# Minibinder variants against a Symbiopectobacterium DUF2799 protein

The target was the DUF2799 domain-containing protein from Symbiopectobacterium.

Target sequence: MRFGYVLCLTLVLASCQISQTPSPERSHSLWYNMGLNDAMTGNVVKDNDALVEWSGDTAIDRSHYLRGYQDGQATLCHATQLEEWGKAGKDFPASCDGTENAEQLRQIWQKHAAQNY

Starting binder sequence: ESQMMRMAKKMYSEIKKLIASGKLSKKAKKKMEMIANLLKMMLKSGDESEEAQENFAKFARMYMKELAKQ

In silico complex, binder last:
């Protein structure tokens, strides 16, 4: 009985160590993911008041929000993506209006939006 | 599957139904879509760390607050 308990305890500890295997895709902070989502869905960047209102929390993390927003812009604001948005009948993503290539991307989007008829 | 993940799946499903109902204002719909997307990211990651649990608690509060406005 006593020796069996010792063996079971060691197995439990090994199981805890196994749960430390390479995790799936790491969870980003709430603020980063909000920013990423806003940019990827074509929304304008939120100001601090909007972040407070949205989260219900005055302790916002705008720097992680902006990092996520920038990463979302870098992912979305490309010719291939704007072609797909135009073909899908989606509005031009406002998150791309502030990018260096905005005028070029708007022309690509508009060309494929006109073909959606 | 953890209780948090089960609750997150249920909340995601209820938000999708609410969005599909057509009863939300444009502003409310955008907020519910963001909450749903954040839940989807959490579910896909499989992360159950303390930070992930705190994030889920925030998602639940955001959802409940928005429901109270309806």
């Amino acid at each position: 009985m006593r020796f069996g308990y010792v063996l079971c305890l060691t197995l439990v500890l090994a199981s805890c160590q196994i749960s430390q295997t390479p995790s799936p895709e790491r969870s980003h902070s709430l603020w980063y993911n909000m920013g990423l989502n806003d940019a990827m869905t074509g929304n304008v960047v939120k100001d601090n008041d909007a972040l407070v209102e949205w989260s219900g929390d005055t302790a916002i993390d705008r720097s992680h929000y902006l990092r996520g927003y920038q990463d979302g812009q870098a992912t979305l604001c490309h010719a291939t993506q704007l072609e797909e948005w135009g073909k899908a009948g989606k509005d031009f993503p406002a998150s791309c209006d502030g990018t260096e290539n905005a005028e070029q991307l708007r022309q690509i989007w508009q060309k494929h939006a006109a073909q959606n008829y | 599957e953890s209780q948090m993940m089960r609750m997150a799946k249920k909340m995601y499903s209820e938000i999708k139904k609410l969005i599909a109902s057509g009863k939300l204002s444009k502003k409310a719909k955008k907020k519910m879509e963001m909450i749903a997307n954040l839940l989807k990211m959490m579910l896909k990651s499989g992360d159950e760390s303390e930070e992930a649990q705190e994030n889920f608690a925030k998602f639940a509060r955001m959802y409940m607050k928005e429901l109270a406005k309806q």

All structures and binding outcomes described here were predicted by computation, and none was measured in an experiment.

1. Arginine in place of the binder's Lys65, in helix 3, was predicted to strengthen binding greatly over the starting design. The lysine had made no steady contact, whereas the arginine grazed target Ser55 and Gly56, and the binder shifted its pose. Arginine offers more hydrogen-bond donors to exposed backbone, but such light contact did not explain so large a gain. This candidate became the running best.

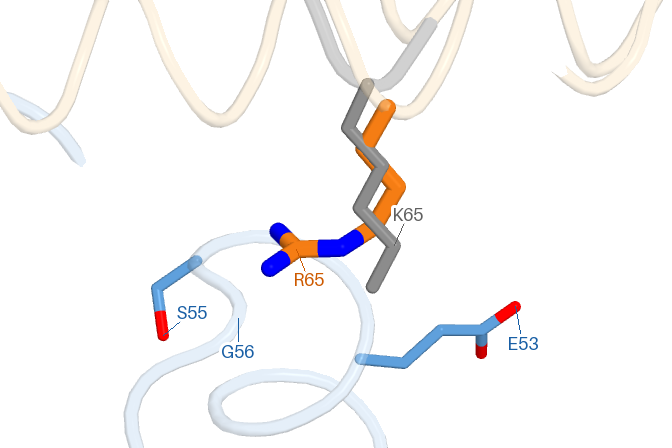
Arginine in place of Lys65 beside target Glu53, Ser55 and Gly56, with the old side chain gray, the new one orange and target residues blue. In every panel, a dashed line is a polar contact in that particular model; a bond that most other predictions lack is treated as absent in the text.

2. Valine in place of Met34, in helix 2, was predicted to weaken binding sharply relative to the running best. The binder's methionine had rested against the target's Met34 and Trp54, and with valine no reliable pose emerged. A short, branched side chain probably could not span this hydrophobic patch, and valine also suits helices less well.

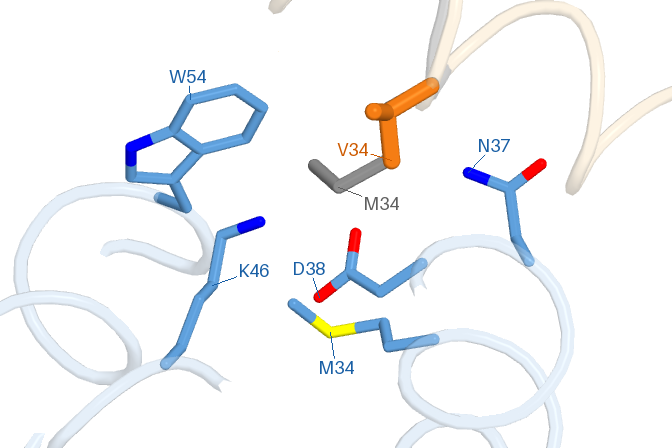
Valine in place of binder Met34, overlaid on the earlier pose, with target Met34, Asn37, Asp38, Lys46 and Trp54.

3. With arginine in place of Lys58, in helix 3, predicted binding weakened. Both side chains formed a salt bridge with target Asp57, but only lysine also lay against target Leu30. Since the charge was preserved, the loss of that nonpolar contact was the likelier cause.

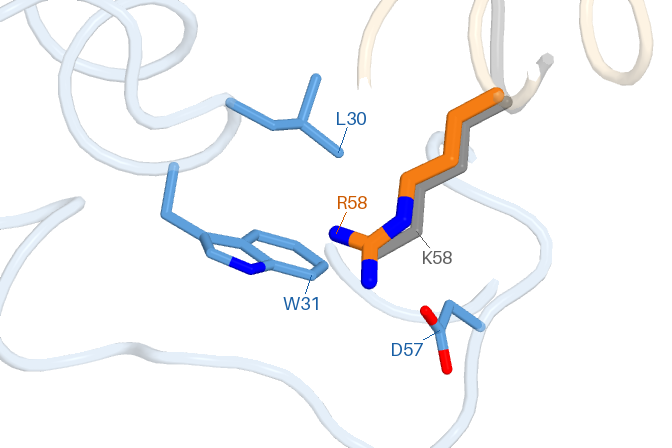
Arginine in place of Lys58, with target Leu30, Trp31 and Asp57.

4. Glutamate in place of Met41, in helix 2, was predicted to weaken binding severely. Methionine had fitted against target Asn33, Leu36 and Asn37, while the variant could not be placed on the target with confidence. Burying a charge against these uncharged residues was probably costly.

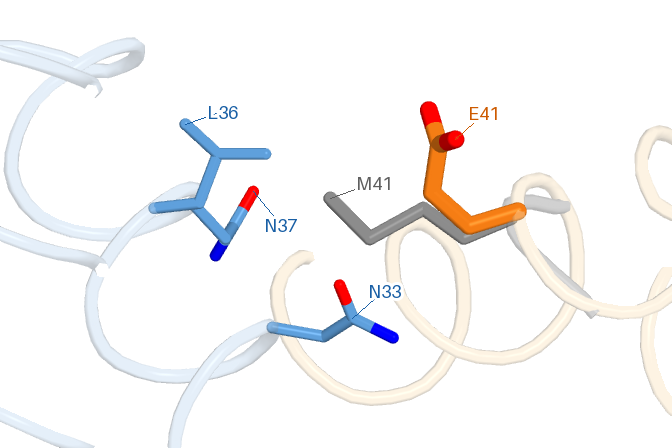
Glutamate in place of Met41, overlaid on the earlier pose, with target Asn33, Leu36 and Asn37.

5. Glutamine in place of Glu51, in helix 3, strengthened predicted binding and was carried into the running best. Glutamate had only brushed target Ser29, whereas glutamine settled against target Ser27 and His28. Binder Asp47 and Asn55 also gained hydrogen bonds to the backbone of target Ser27 and Leu30, respectively. The neutral amide may have helped this part of the binder sit closer to the target's loop.

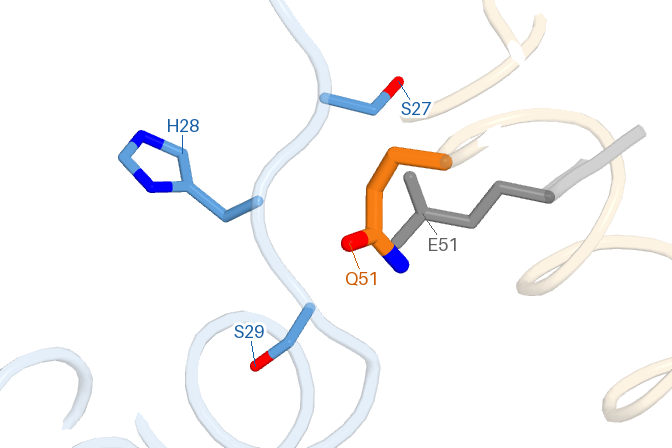
Glutamine in place of Glu51, with target Ser27, His28 and Ser29.

6. Leucine in place of Ala52, in helix 3, was predicted to weaken binding greatly. Alanine had lightly touched target Ser27, but leucine found no steady partner. The pose shifted, and target Ser27 lost both its hydrogen bonds with binder Asp47 and its packing with binder Gln51. The extra bulk seemed incompatible with the binder's close approach to this loop.

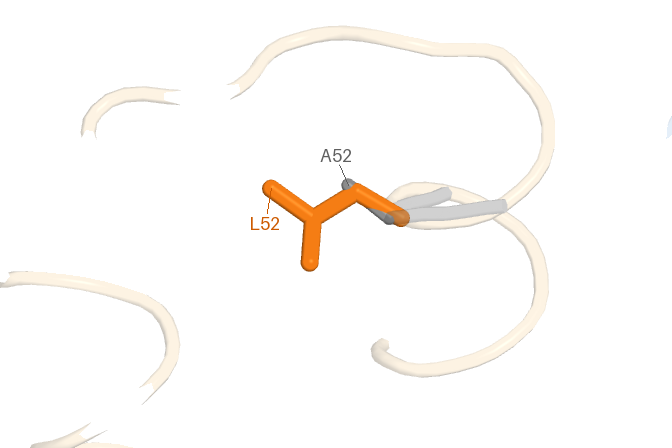
Leucine in place of Ala52, with the old binder overlaid on the new pose and no target residue near enough to draw.

7. Predicted binding weakened markedly with aspartate in place of Asn55, in helix 3. Asparagine had hydrogen-bonded to the backbone of target His28 and Leu30, while aspartate bonded to target Ser29 in a shifted pose. Binder Asp47 lost its bonds to target Ser27 and binder Met62 left target Leu30, although binder Lys58 gained a salt bridge with target Asp57. The backbone here probably needed an amide, which can donate a hydrogen bond as well as accept one.

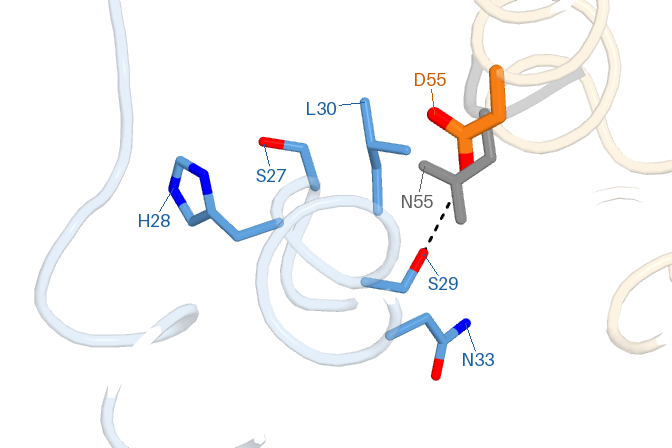
Aspartate in place of Asn55, with target Ser27, His28, Ser29, Leu30 and Asn33.

8. Alanine in place of Lys30, in helix 2, together with leucine in place of Phe59, in helix 3, was predicted to strengthen binding. Both entered the running best. Alanine packed against target Trp54, which lysine had only grazed, and leucine kept phenylalanine's contact with target Leu30. Binder Gln51 and Asn55 gained packing against target Ser29 and Leu30, respectively, while binder Asp47 lost its bond to the backbone of target Ser27 and binder Met62 left target Leu30. Smaller side chains may have allowed a closer fit, but neither substitution could be credited alone.

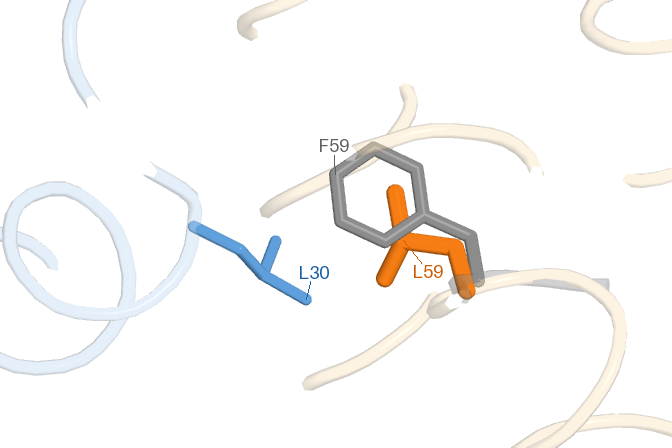
Leucine in place of Phe59, with target Leu30.

9. Aspartate in place of Ser49, in the loop between helices 2 and 3, left predicted binding essentially unchanged. Either residue hydrogen-bonded to target Ser27, suggesting that a small polar side chain sufficed, charged or not. The running best kept serine.

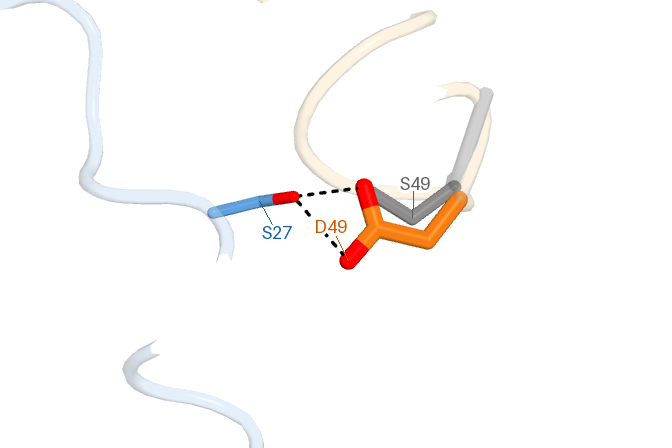
Aspartate in place of Ser49, with target Ser27.

10. A candidate with alanine in place of Lys40, in helix 2, and glutamate in place of Gln51 was predicted to bind about as well as the running best, and was not adopted. Position 40 had no steady contact either way. Glutamate only skimmed target Ser27, His28 and Ser29, and binder Asn55 lost its packing against target Ser29 and its bond to the backbone of target Leu30. Binder Asp47 gained packing against target Ser27, which may have compensated. Glutamine's earlier advantage perhaps depended on its surroundings, or was masked here by the other substitution.

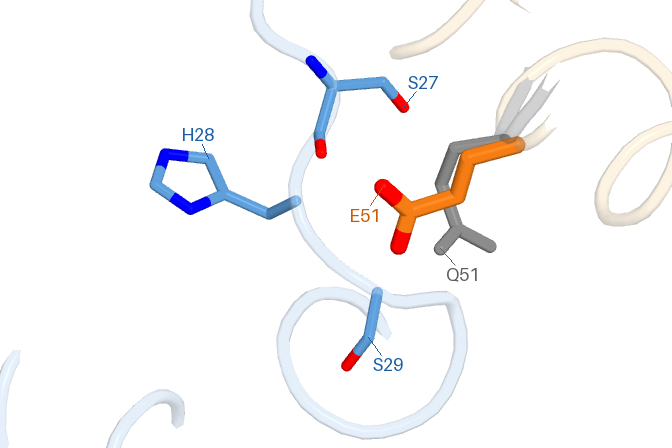
Glutamate in place of Gln51, with target Ser27, His28 and Ser29 and the old binder overlaid on the new pose.

11. Leucine in place of Met62, in helix 3, was predicted to weaken binding. Methionine had lain against target Ser55, and leucine touched target Trp54 as well. The pose shifted, bringing binder Ile35 and Leu38 onto that tryptophan but taking binder Ala30 off it and breaking the salt bridge between binder Lys31 and target Glu53. The new packing apparently did not repay what it displaced.

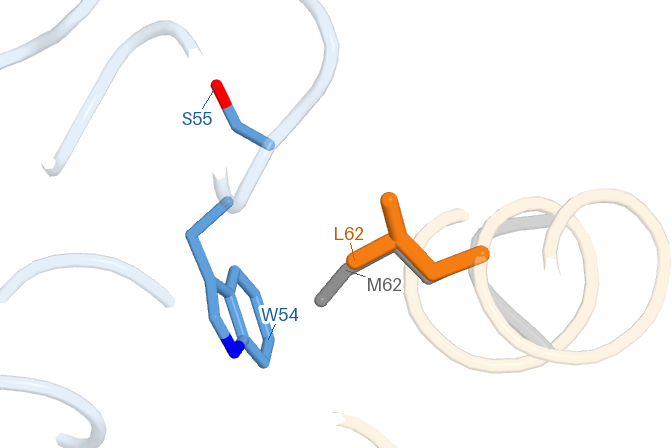
Leucine in place of Met62, with target Trp54 and Ser55 and the old binder overlaid on the new pose.

12. Glutamate in place of Lys27, in helix 2, combined with leucine in place of Met62, weakened predicted binding. Lysine's salt bridge with target Glu53 gave way to neighbouring negative charges. Leucine again touched target Trp54 and Ser55. Binder Ile35 gained contact with the tryptophan as binder Ala30 and Lys31 lost it, and binder Met41 left target Leu36. Repulsion plausibly contributed, but the leucine had been unfavourable alone, so the cost of the glutamate was uncertain.

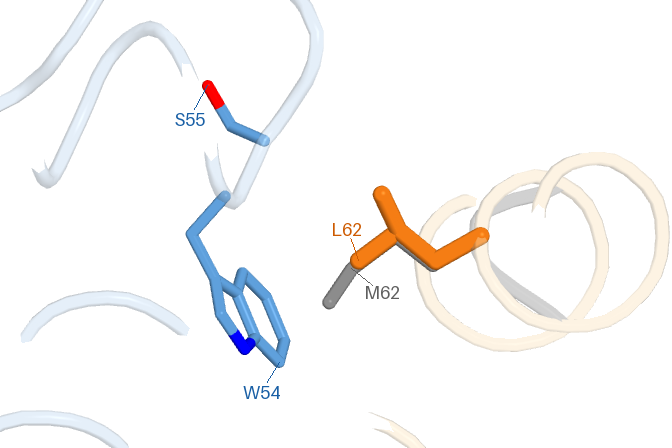
Leucine in place of Met62 in the paired substitution, with target Trp54 and Ser55 and the old binder overlaid on the new pose.

13. With tyrosine in place of Lys31, in helix 2, binding was predicted to weaken. Lysine had both paired with target Glu53 and packed against target Trp54. Tyrosine kept the packing and hydrogen-bonded to the tryptophan's backbone, while binder Lys58 gained a bond to the backbone of target Ser55. These gains seemed not to offset the loss of the salt bridge, of binder Ala30's contact with target Trp54, and of the packing between the two chains' Met34 residues.

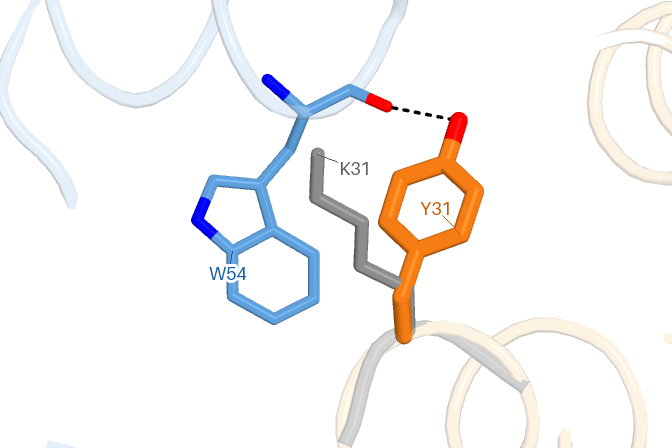
Tyrosine in place of Lys31, with target Trp54 and the old binder overlaid on the new pose.

14. Glutamate in place of Lys31 was predicted to weaken binding greatly. It set a negative charge beside target Glu53 and gave up lysine's packing against target Trp54. Binder Ala30, Met34 and Met41 also lost contact with target Trp54, Met34 and Leu36, respectively. Repulsion and lost packing together probably explained why glutamate cost more than tyrosine.

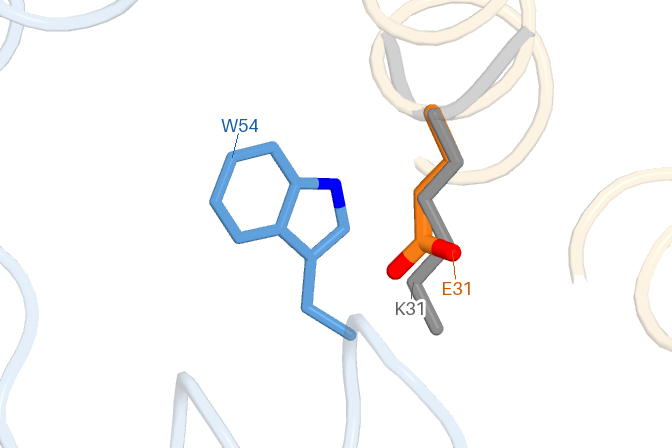
Glutamate in place of Lys31, with target Trp54 and the old binder overlaid on the new pose.

15. Glutamate in place of Leu38, in helix 2, along with methionine in place of Gln51, sharply weakened predicted binding. Leucine had nestled among target Leu30, Asn33 and Met34; glutamate hydrogen-bonded to that asparagine but lost the methionine. Binder Met51 kept only target Ser29 of glutamine's partners. The two chains' Asn37 residues parted, and binder Lys31 traded its salt bridge for a bond to the backbone of target Trp54. A charge in the hydrophobic centre was the likelier cause, though neither substitution was tested alone.

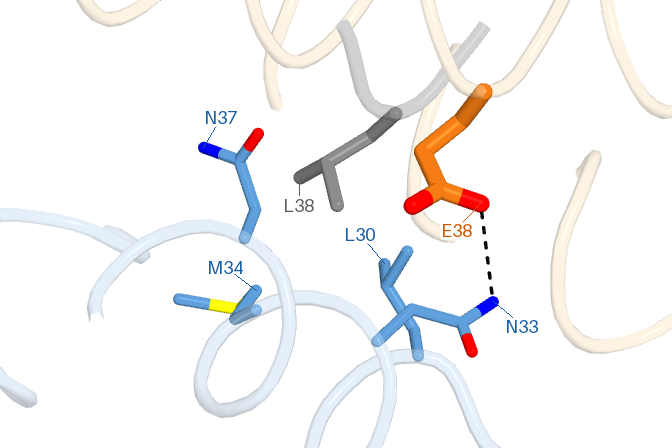
Glutamate in place of Leu38, with target Leu30, Asn33, Met34 and Asn37.

16. Phenylalanine in place of Gln51 made little difference to predicted binding, and the running best stood. The ring lay against target His28 and Ser29 but lost glutamine's contact with target Ser27, against which binder Asp47 now packed. In the shifted pose, binder Asn55 lost its packing against target Ser29 and its bond to the backbone of target Leu30. Position 51 appeared to tolerate quite different side chains.

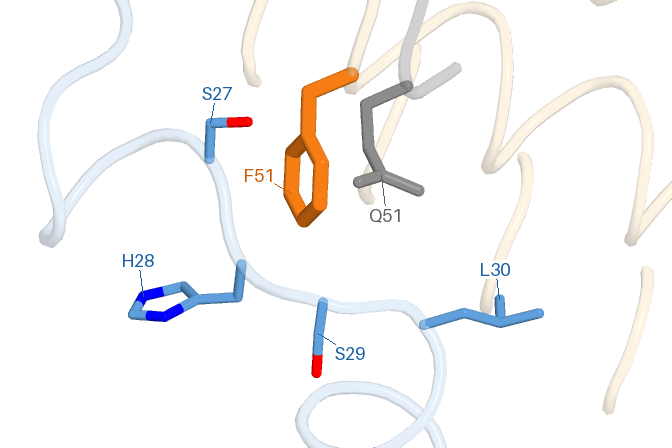
Phenylalanine in place of Gln51, with target Ser27, His28, Ser29 and Leu30.

The best design overall was candidate 8, predicted to bind far more strongly than the start, through a confidently modelled interface. It carried alanine in place of Lys30, glutamine in place of Glu51, leucine in place of Phe59 and arginine in place of Lys65.

Final binder sequence: ESQMMRMAKKMYSEIKKLIASGKLSKKAKAKMEMIANLLKMMLKSGDESEQAQENFAKLARMYMRELAKQ

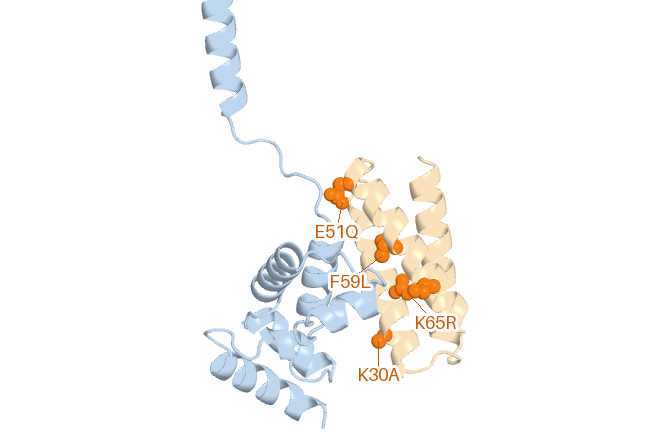
The final complex, with the target pale blue, the binder pale orange and side chains that differ from the start as orange spheres.

The predictions favoured a nonpolar centre on the binder, with Met34, Leu38, Met41 and Leu59 covering target Leu30, Asn33, Met34, Leu36 and Trp54, beside a hydrogen bond between the two chains' Asn37 residues. Near target Glu53 and Trp54, they favoured positive charge and close packing, supplied by binder Lys27, Ala30 and Lys31. Along binder helix 3, they preferred lysine at 58 against target Leu30, methionine at 62 against target Ser55, and arginine at 65, which in the final model bonded to that serine's backbone. The target's loop from Ser27 to Ser29 was best met by an amide at binder position 55, small polar residues at 47 and 49, and alanine at 52, with more latitude at 51.

The binder substitutions most strongly disfavoured by the predictions were a negative charge at 31, 41, 55 and probably 38, a short branched residue at 34, and added bulk at 52. Tyrosine at 31, arginine at 58 and leucine at 62 carried smaller but clear predicted costs.